User: The target is a DUF3426 domain-containing protein from Bacteria candidate phyla: MTVEMKTLRAVAALAAAVTLAPLPARAQAPPAPARYAPLIHGWESHFTVTTPEVFERRGRPWLAGHVTNQHGFTAMRVRLLVDALDDSGRVLAQRVSWLGSPVPPGARVYFEIPAPEAAARYRVAVFAFDWLQTASIEAP
The starting design is a 70-residue minibinder: SLDDEIEIIVRTPNGLVFYLTPRQFARFMRRLQRFKRRAARKGYDADEYKYHYNQFLGPMYDEIQRMNQQ

Structure prediction before any mutation:
């Protein structure tokens, strides 16, 4: 962490990436209602989230993956929704986690987040975000 | 007041940049110290620390952004 008492210029970063996300597993029977659902309709058209890889840390399951922003604005305040699924695709448990970094246009951001519990499969979605709209003008 | 004339800039390793009044900075530092003490008590390794640090930073950034829009 760096703390400064100086005038600071905001610096924008750039990146480029193109990735196709796999489709989430489909539930076969209606489970008990999930507590959470993504808040932003159509988030799938803007983000690609990899199928998470499961690993263990101190006997607890953790998930690793990437989120890619395919839209023209930086995504801010990005939160991820993790569903723990049984073999039938029923949601057993959920967790919302902050990504903790912006995702510039075309950027691919790595994440490691704890699973809500041990399960057969997991699904990671973008729960919520804001587009950073710069005060840009049509100047060169 | 001093809050109207001084801007304190905090750059985090995760890419978030906080623009704080002196009062907001004092509060930020108190909360950060509380987080660090909790992290030490729980014995987080480096990756657990980073995860929980992101859960600390994200909501705080949101709160400060809301304050600064008032």
């Amino acid at each position: 962490m760096t703390v400064e008492m100086k005038t600071l210029r905001a610096v924008a970063a750039l990146a480029a990436a193109v990735t196709l996300a796999p489709l989430p597993a489909r539930a076969q029977a209606p489970p008990a209602p999930a507590r959470y659902a993504p808040l932003i309709h159509g988030w799938e058209s803007h983000f690609t989230v990899t199928t998470p890889e499961v690993f263990e840390r101190r006997g607890r399951p953790w998930l690793a993956g990437h989120v890619t922003n395919q839209h023209g604005f930086t995504a801010m305040r990005v939160r991820l929704l993790v569903d723990a699924l049984d073999d039938s695709g029923r949601v057993l448990a959920q967790r919302v986690s902050w990504l903790g970094s912006p995702v510039p246009p075309g950027a691919r951001v790595y994440f490691e987040i704890p699973a809500p519990e041990a399960a057969a499969r997991y699904r990671v979605a973008v729960f919520a975000f804001d587009w950073l709209q710069t005060a840009s003008i049509e100047a060169p | 007041s001093l809050d109207d004339e001084i801007e304190i800039i905090v750059r985090t390793p995760n890419g978030l940049v906080f623009y704080l009044t002196p009062r907001q900075f004092a509060r930020f530092m108190r909360r950060l110290q509380r987080f660090k003490r909790r992290a030490a008590r729980k014995g987080y390794d480096a990756d657990e620390y980073k995860y929980h640090y992101n859960q600390f930073l994200g909501p705080m950034y949101d709160e400060i952004q809301r304050m600064n829009q008032q």
Where does it sit?

Model: Its second helix lies across target strands carrying Arg57, Trp62, Ser97 and Trp98, and reaches loops bearing Arg58 and Arg77. Its first strand meets target Leu8. Every structure and change in binding here is computed, with nothing measured.

User: What do the binder mutations Leu32→Met and Tyr51→Leu do?

Model: Predicted affinity decreases sharply, and no reliable pose emerges. Leu32, in the first helix, has no steady target contact. Tyr51, in the second, nestles against target Trp62, Ile113 and Pro114 and hydrogen-bonds to Ser97. Leucine lacks both ring and hydroxyl, making it the likelier cause.

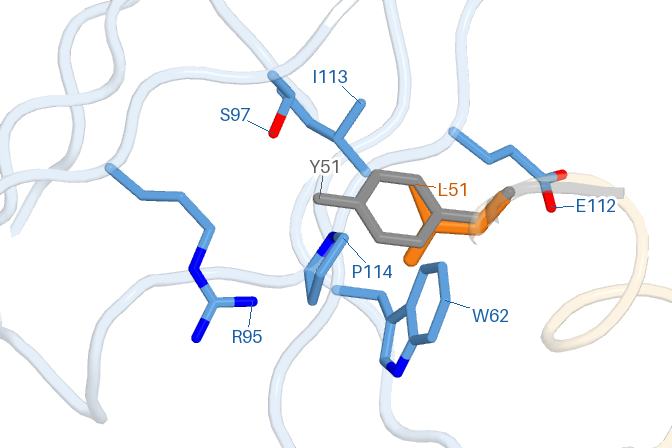
Tyr51→Leu overlaid near target Trp62 and Ser97, with the old side chain gray, the new orange and target residues blue. The close-ups each come from a single predicted structure, whose polar contacts are dashed; the text follows the consensus of the predictions, so the two can differ.

User: And Glu7→Gln, Phe28→Leu, Asp45→Gly and Tyr51→His?

Model: This variant scores far below the start, with its placement uncertain. Glu7 and Phe28 have no lasting contacts, but glycine cannot keep loop residue Asp45's salt bridge to target Arg57. Histidine may also be too short to replace Tyr51.

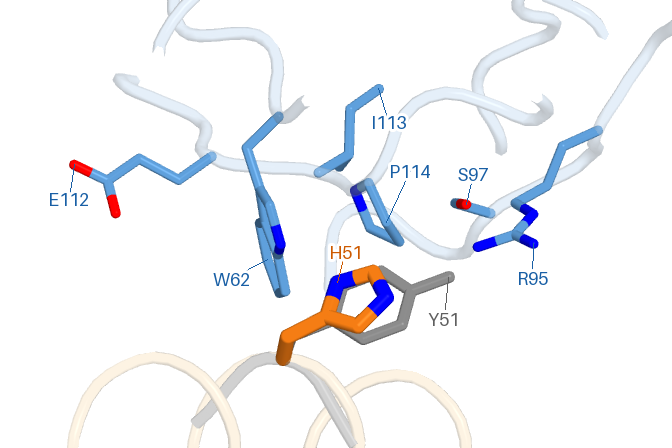
Tyr51→His overlaid near target Trp62, Ser97 and Pro114.

User: What about Arg11→Phe, Asp47→Glu, Gln55→Leu and Pro59→Ala?

Model: They are predicted to be very harmful, leaving the pose unresolved. Arg11 only grazes target Leu8, Asp47 pairs with target Arg57, and Pro59 rests on target Trp98. Gln55 hydrogen-bonds to that tryptophan's backbone, which leucine's side chain cannot do, though blame cannot be assigned.

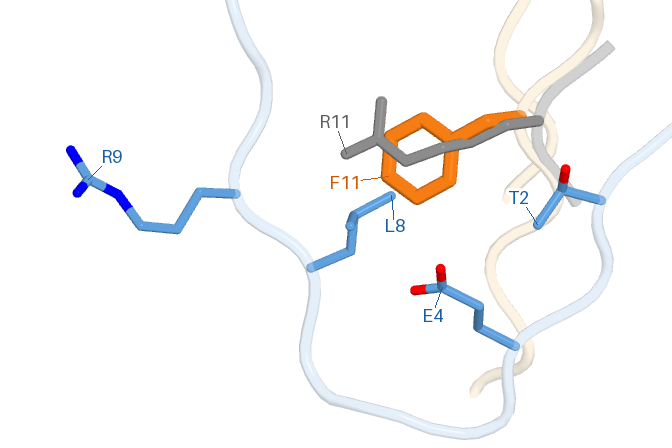
Arg11→Phe overlaid near target Leu8 and Arg9.

User: Phe25→Leu with Tyr51→Phe?

Model: The pair scores far below the start, without a dependable pose. Phenylalanine keeps the ring but loses the hydroxyl, suggesting that the bond to target Ser97 matters. Phe25 has no steady target contact, but could support the binder's fold.

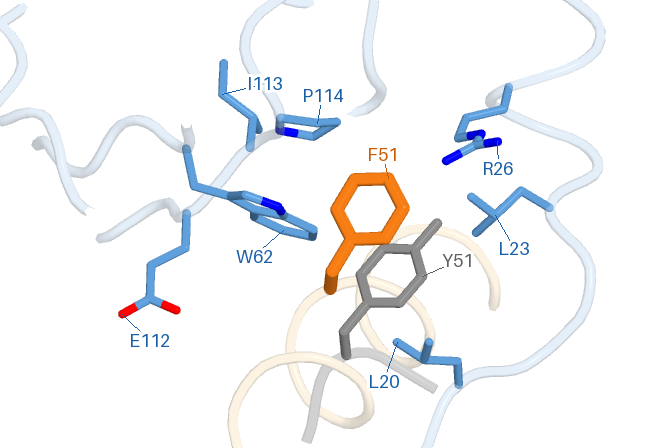
Tyr51→Phe with target Trp62, Ile113 and Pro114.

User: How do Ile6→Leu, Arg11→Glu, Asp47→Phe and Glu48→Asp fare?

Model: Predicted affinity decreases, and the pose is doubtful. Ile6 and Arg11 offer little contact. Phenylalanine forfeits Asp47's salt bridge, while the shorter aspartate may not reach as Glu48 does, along target Arg57 and Trp62 to pair with Arg58.

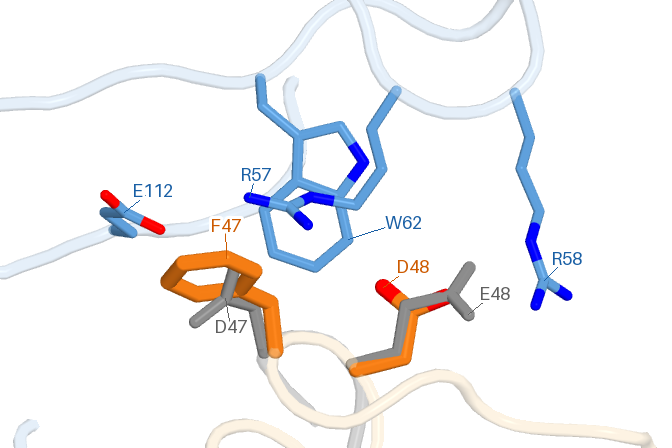
Asp47→Phe and Glu48→Asp overlaid near target Arg57, Arg58 and Trp62.

User: Leu16→Ala and Tyr51→Lys?

Model: These are predicted to be strongly deleterious, with no trustworthy pose. Leu16, in the second strand, merely brushes target Gly100 and Pro102. A flexible, charged lysine probably suits Tyr51's largely nonpolar surroundings poorly.

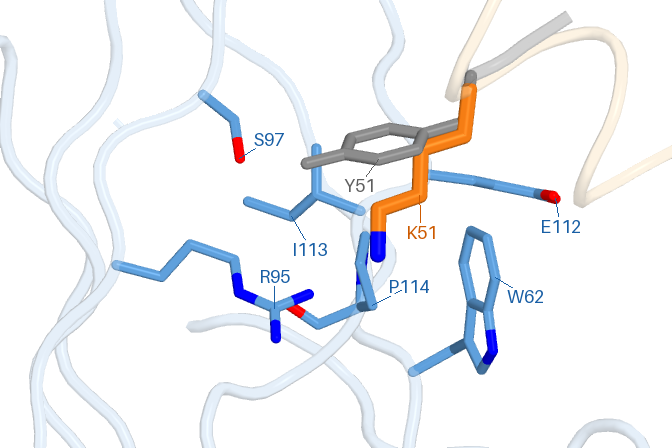
Tyr51→Lys overlaid near target Trp62, Ile113 and Pro114.

User: What about Asp47→Gly, Tyr49→Ile, His52→Phe and Tyr53→Phe?

Model: Predicted affinity increases greatly, making this the current lead. The pose shifts, and three helix positions without steady contacts now meet nonpolar target residues: Phe53 lies against Val18, Ile49 skims Val18 and Leu20, and Phe52 grazes Pro22. Gly47 gives up the bridge to target Arg57 but removes a negative charge beside target Glu112. That relief may help, although the earlier Phe47 variant also removed the charge and lost ground. No mutation earns the credit alone.

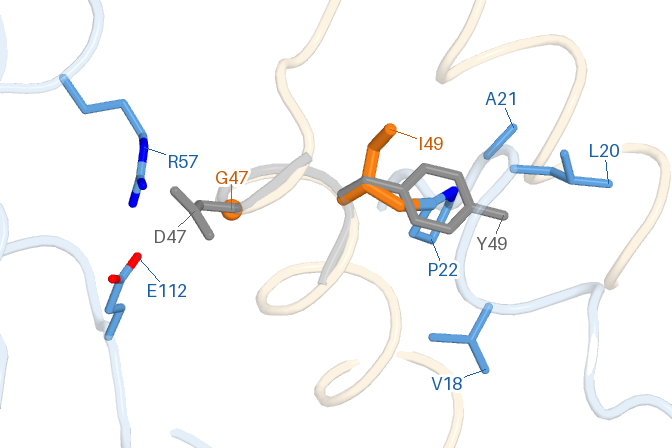
Tyr49→Ile and Asp47→Gly near target Val18, Leu20, Arg57 and Glu112, with the old binder overlaid.

User: Ala40→Arg and Pro59→Ala?

Model: This variant scores above the current lead and replaces it. Position 40 has no steady contact either way, and Ala59 touches target Trp98 more lightly than proline does. As the pose shifts, binder Leu16 moves from target Pro102 to Trp98, and binder Asn14 trades a hydrogen bond to target Gly100 for packing there, losing target Ser101. Alanine may steady the helix, but the contacts give no clear explanation.

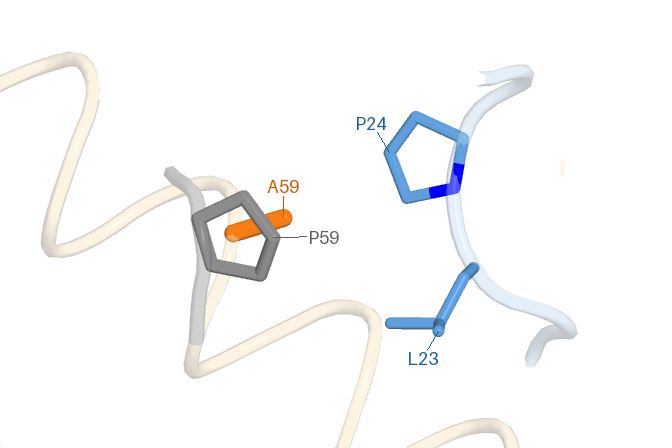
Pro59→Ala near target Leu23 and Pro24, with the old binder overlaid.

User: Asn14→Gln and Ile49→Leu?

Model: They are predicted to be beneficial, and both carry forward into the current lead. The pose shifts again. Gln14 keeps the loop against target Gly100, while Leu49 loses isoleucine's faint contacts with target Leu20 and Ala21. Those changes do not explain the gain, though leucine generally suits helices better.

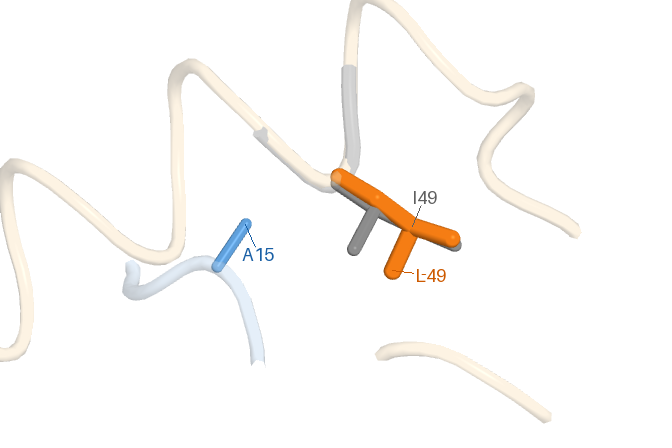
Ile49→Leu near target Ala15, with the old binder overlaid.

User: Arg11→Asn with Lys36→Arg?

Model: The pair is predicted to be neutral, so the current lead stays. In a shifted pose, Asn11 removes a positive charge near target Arg9 and brushes Ala10, while position 36 still lacks steady contact. That repulsion seems to cost little.

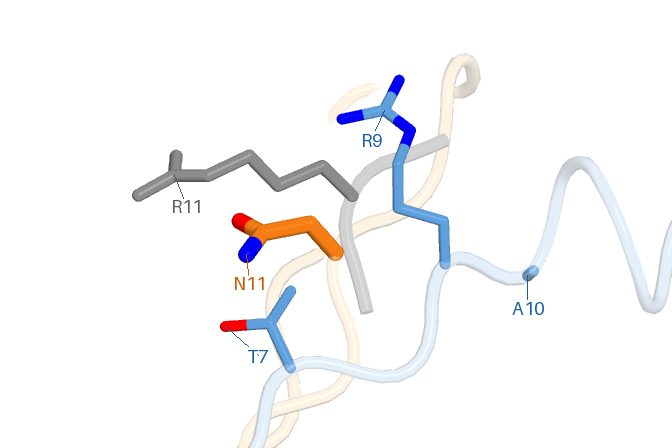
Arg11→Asn with target Thr7, Arg9 and Ala10.

User: Ile8→Ser and Asp62→Leu?

Model: Predicted affinity decreases steeply, and the binder sits differently. Small, polar serine loses Ile8's nonpolar contact with target Leu8. Binder Leu62 presses against target Trp98, where aspartate only skims Trp98 and Arg79, but that added contact evidently does not compensate.

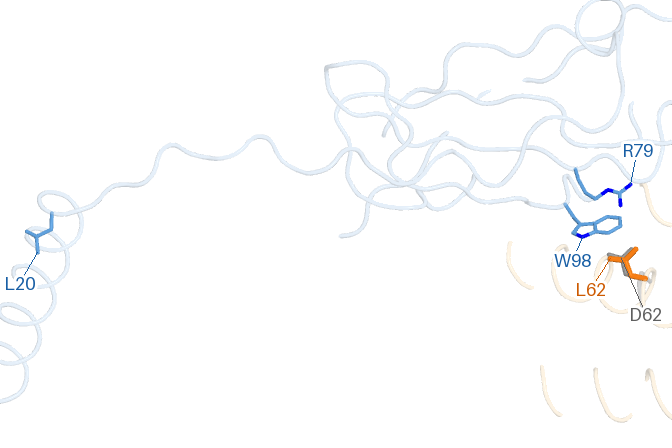
Asp62→Leu with target Leu20, Arg79 and Trp98.

User: What of Glu5→Leu, Lys36→Leu, Phe52→Ile and Tyr61→Phe?

Model: They score far below the current lead, with no settled pose. In that lead, Glu5 touches target Val3 and Tyr61 lies against target Arg77, while Lys36 and Phe52 lack steady contacts. The cause is unclear.

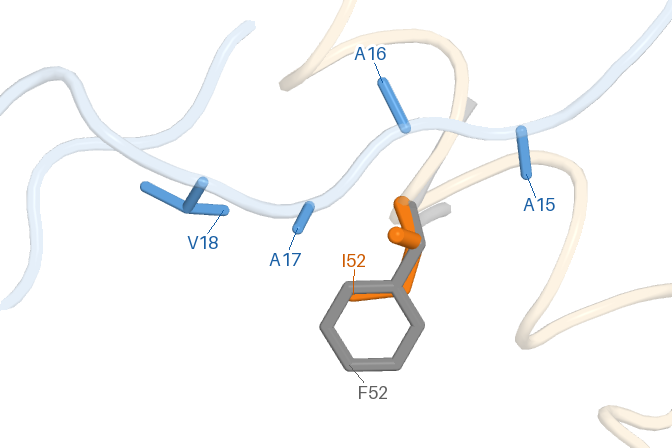
Phe52→Ile overlaid near target Ala15 through Val18.

User: Asp45→Val and Phe53→Val?

Model: The combination is predicted to be very harmful, and its pose is unreliable. Valine cannot form Asp45's salt bridge with target Arg57. Phe53 no longer holds a steady target contact, though a β-branched replacement might weaken its helix.

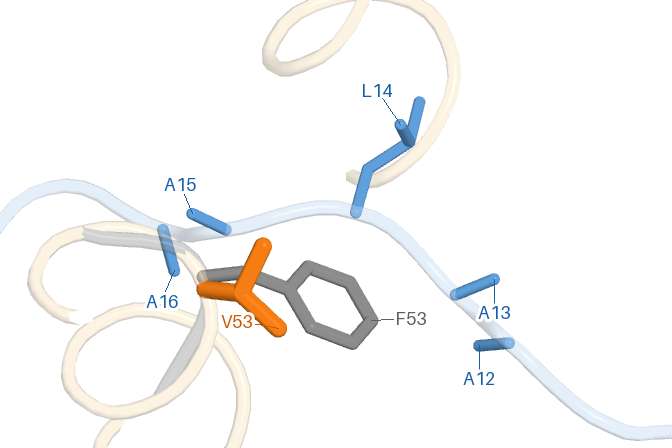
Phe53→Val overlaid near target Ala12 through Ala16.

User: Glu7→Arg, Asp45→Asn, Glu48→Lys and Phe52→Arg?

Model: Predicted affinity decreases drastically, without a credible pose. Glu7 bonds to target Lys6 through the backbone, and Phe52 has no lasting contact. More tellingly, both acids paired with target Arg57 and Arg58 disappear, and the added positive charge probably repels those arginines.

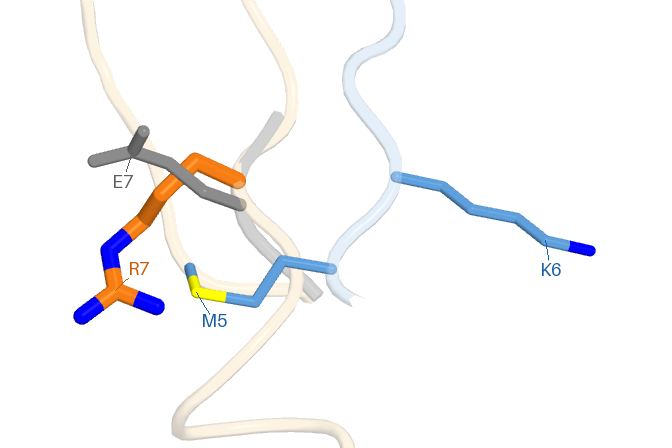
Glu7→Arg overlaid near target Met5 and Lys6.

User: Phe25→Leu with Glu48→Ala?

Model: This scores far below the current lead, with placement uncertain. Alanine has neither Glu48's charge for target Arg58 nor its reach toward Trp62. Phe25→Leu, away from the interface, may again contribute.

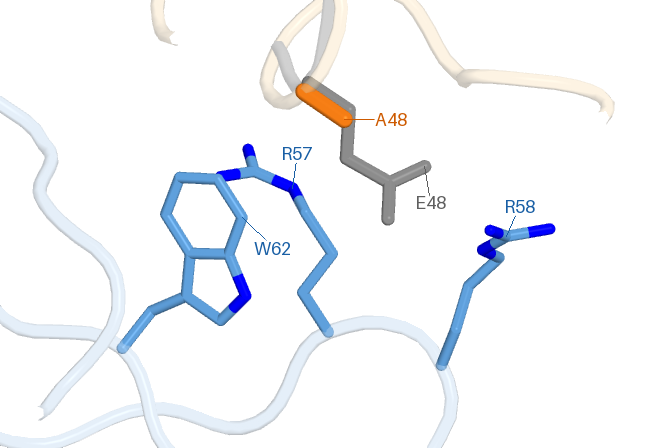
Glu48→Ala overlaid near target Arg57, Arg58 and Trp62.

User: Phe35→Val and Asp45→Thr?

Model: They are predicted to be highly deleterious, leaving no clear pose. Threonine is polar but uncharged, so it cannot preserve the salt bridge to target Arg57. Phe35 has no steady target contact, but shrinking it could loosen the fold.

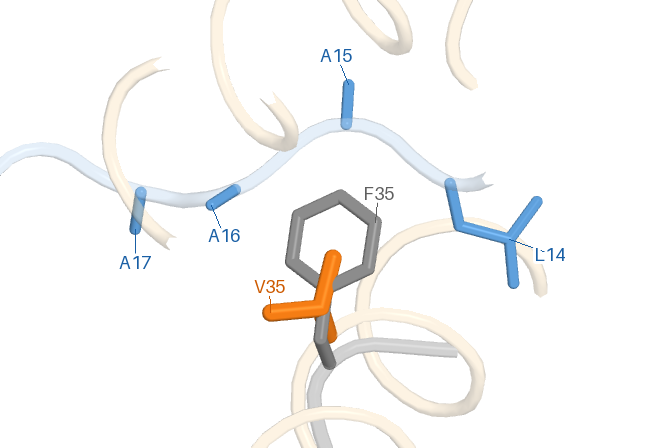
Phe35→Val overlaid near target Leu14 through Ala17.

User: Glu7→Leu and Phe52→Tyr?

Model: The pair is predicted to be harmless but no improvement, and is not kept. The pose shifts, and position 7 loses its backbone bond with target Lys6, while Tyr52 gains contact with target Pro22 and Trp62. These effects may cancel, or both may be minor.

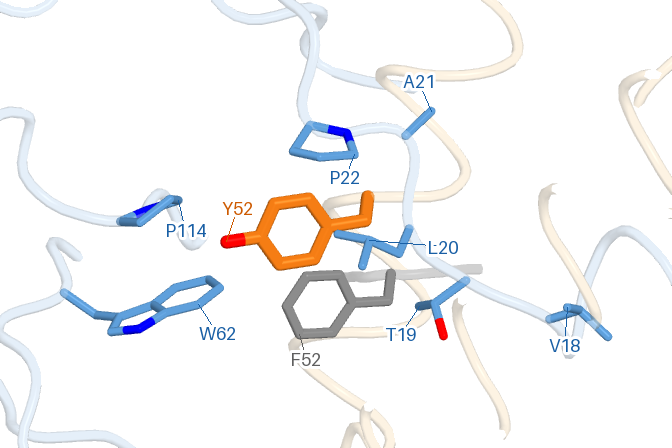
Phe52→Tyr with target Pro22, Trp62 and Pro114.

User: Lys50→Trp and Phe53→Tyr?

Model: Predicted affinity decreases. Neither original residue has steady contact, and in the shifted pose Trp50 only grazes target Gly100 and Tyr53 target Val18. The added bulk and hydroxyl find little to engage, but the contacts do not explain the loss.

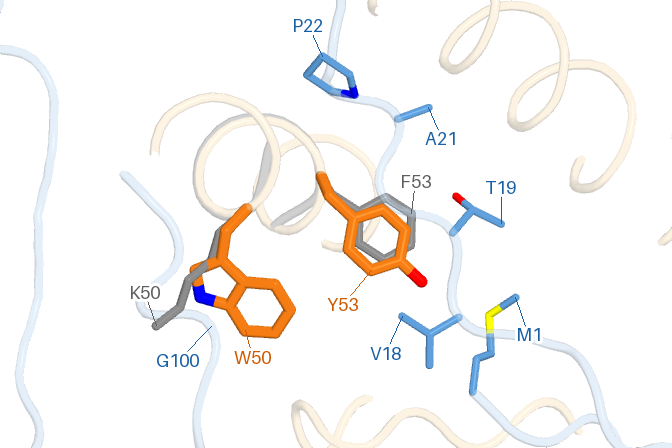
Phe53→Tyr and Lys50→Trp near target Val18 and Gly100, with the old binder overlaid.

User: Lys36→Phe with Glu48→Ala?

Model: This variant scores far below the current lead, with no convincing pose. Lys36 has no steady contact, so losing Glu48's bridge to target Arg58 is the likelier cause, especially as Glu48→Ala fares similarly with another partner.

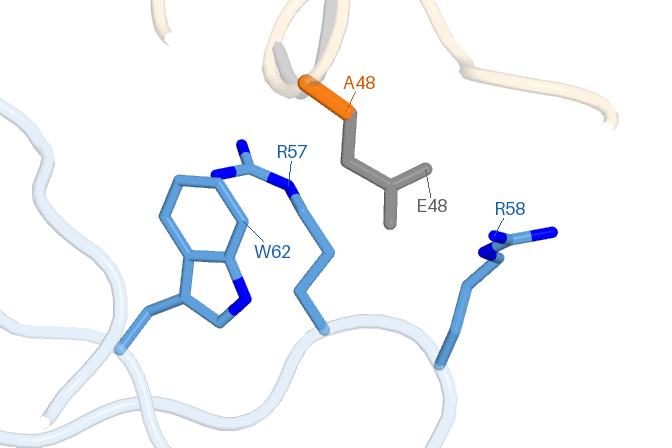
Glu48→Ala overlaid beside target Arg57, Arg58 and Trp62.

User: Which design comes out best?

Model: The current lead, which scores far above the start and has a confidently predicted interface. It carries Asn14→Gln, Ala40→Arg, Asp47→Gly, Tyr49→Leu, His52→Phe, Tyr53→Phe and Pro59→Ala.

Its sequence is: SLDDEIEIIVRTPQGLVFYLTPRQFARFMRRLQRFKRRARRKGYDAGELKYFFNQFLGAMYDEIQRMNQQ

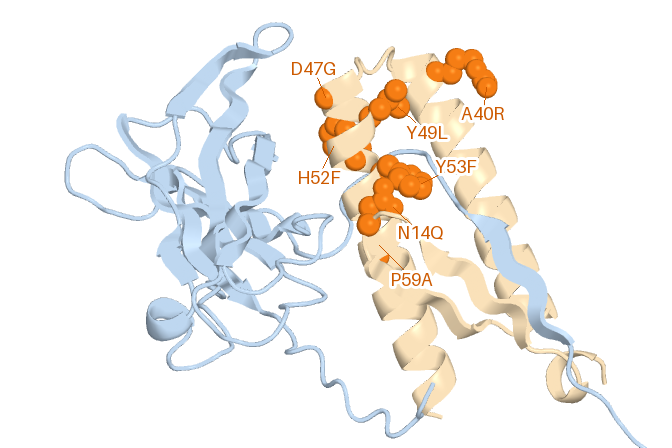
The final complex, with the target pale blue, the binder pale orange and side chains that differ from the start as orange spheres.

User: What does this target want from a binder?

Model: The predictions favor tyrosine at binder position 51, offering a ring to target Trp62, Ile113 and Pro114 and a hydroxyl to Ser97. They favor Asp45 and the longer Glu48 as acidic partners for target Arg57 and Arg58. Every variant replacing one of these three scores lower, though always alongside other mutations.

With thinner evidence, they support Gln55 for bonding to the backbone of target Trp98, nonpolar Ile8 against target Leu8, and Tyr61 against target Arg77. The largest gain comes with glycine at 47 and hydrophobic residues at 49, 52 and 53, although none of these holds a firm target contact in the final model.

The changes to avoid are removing or reversing the charges at 45 and 48, shortening Glu48, and stripping Tyr51 of its ring or hydroxyl.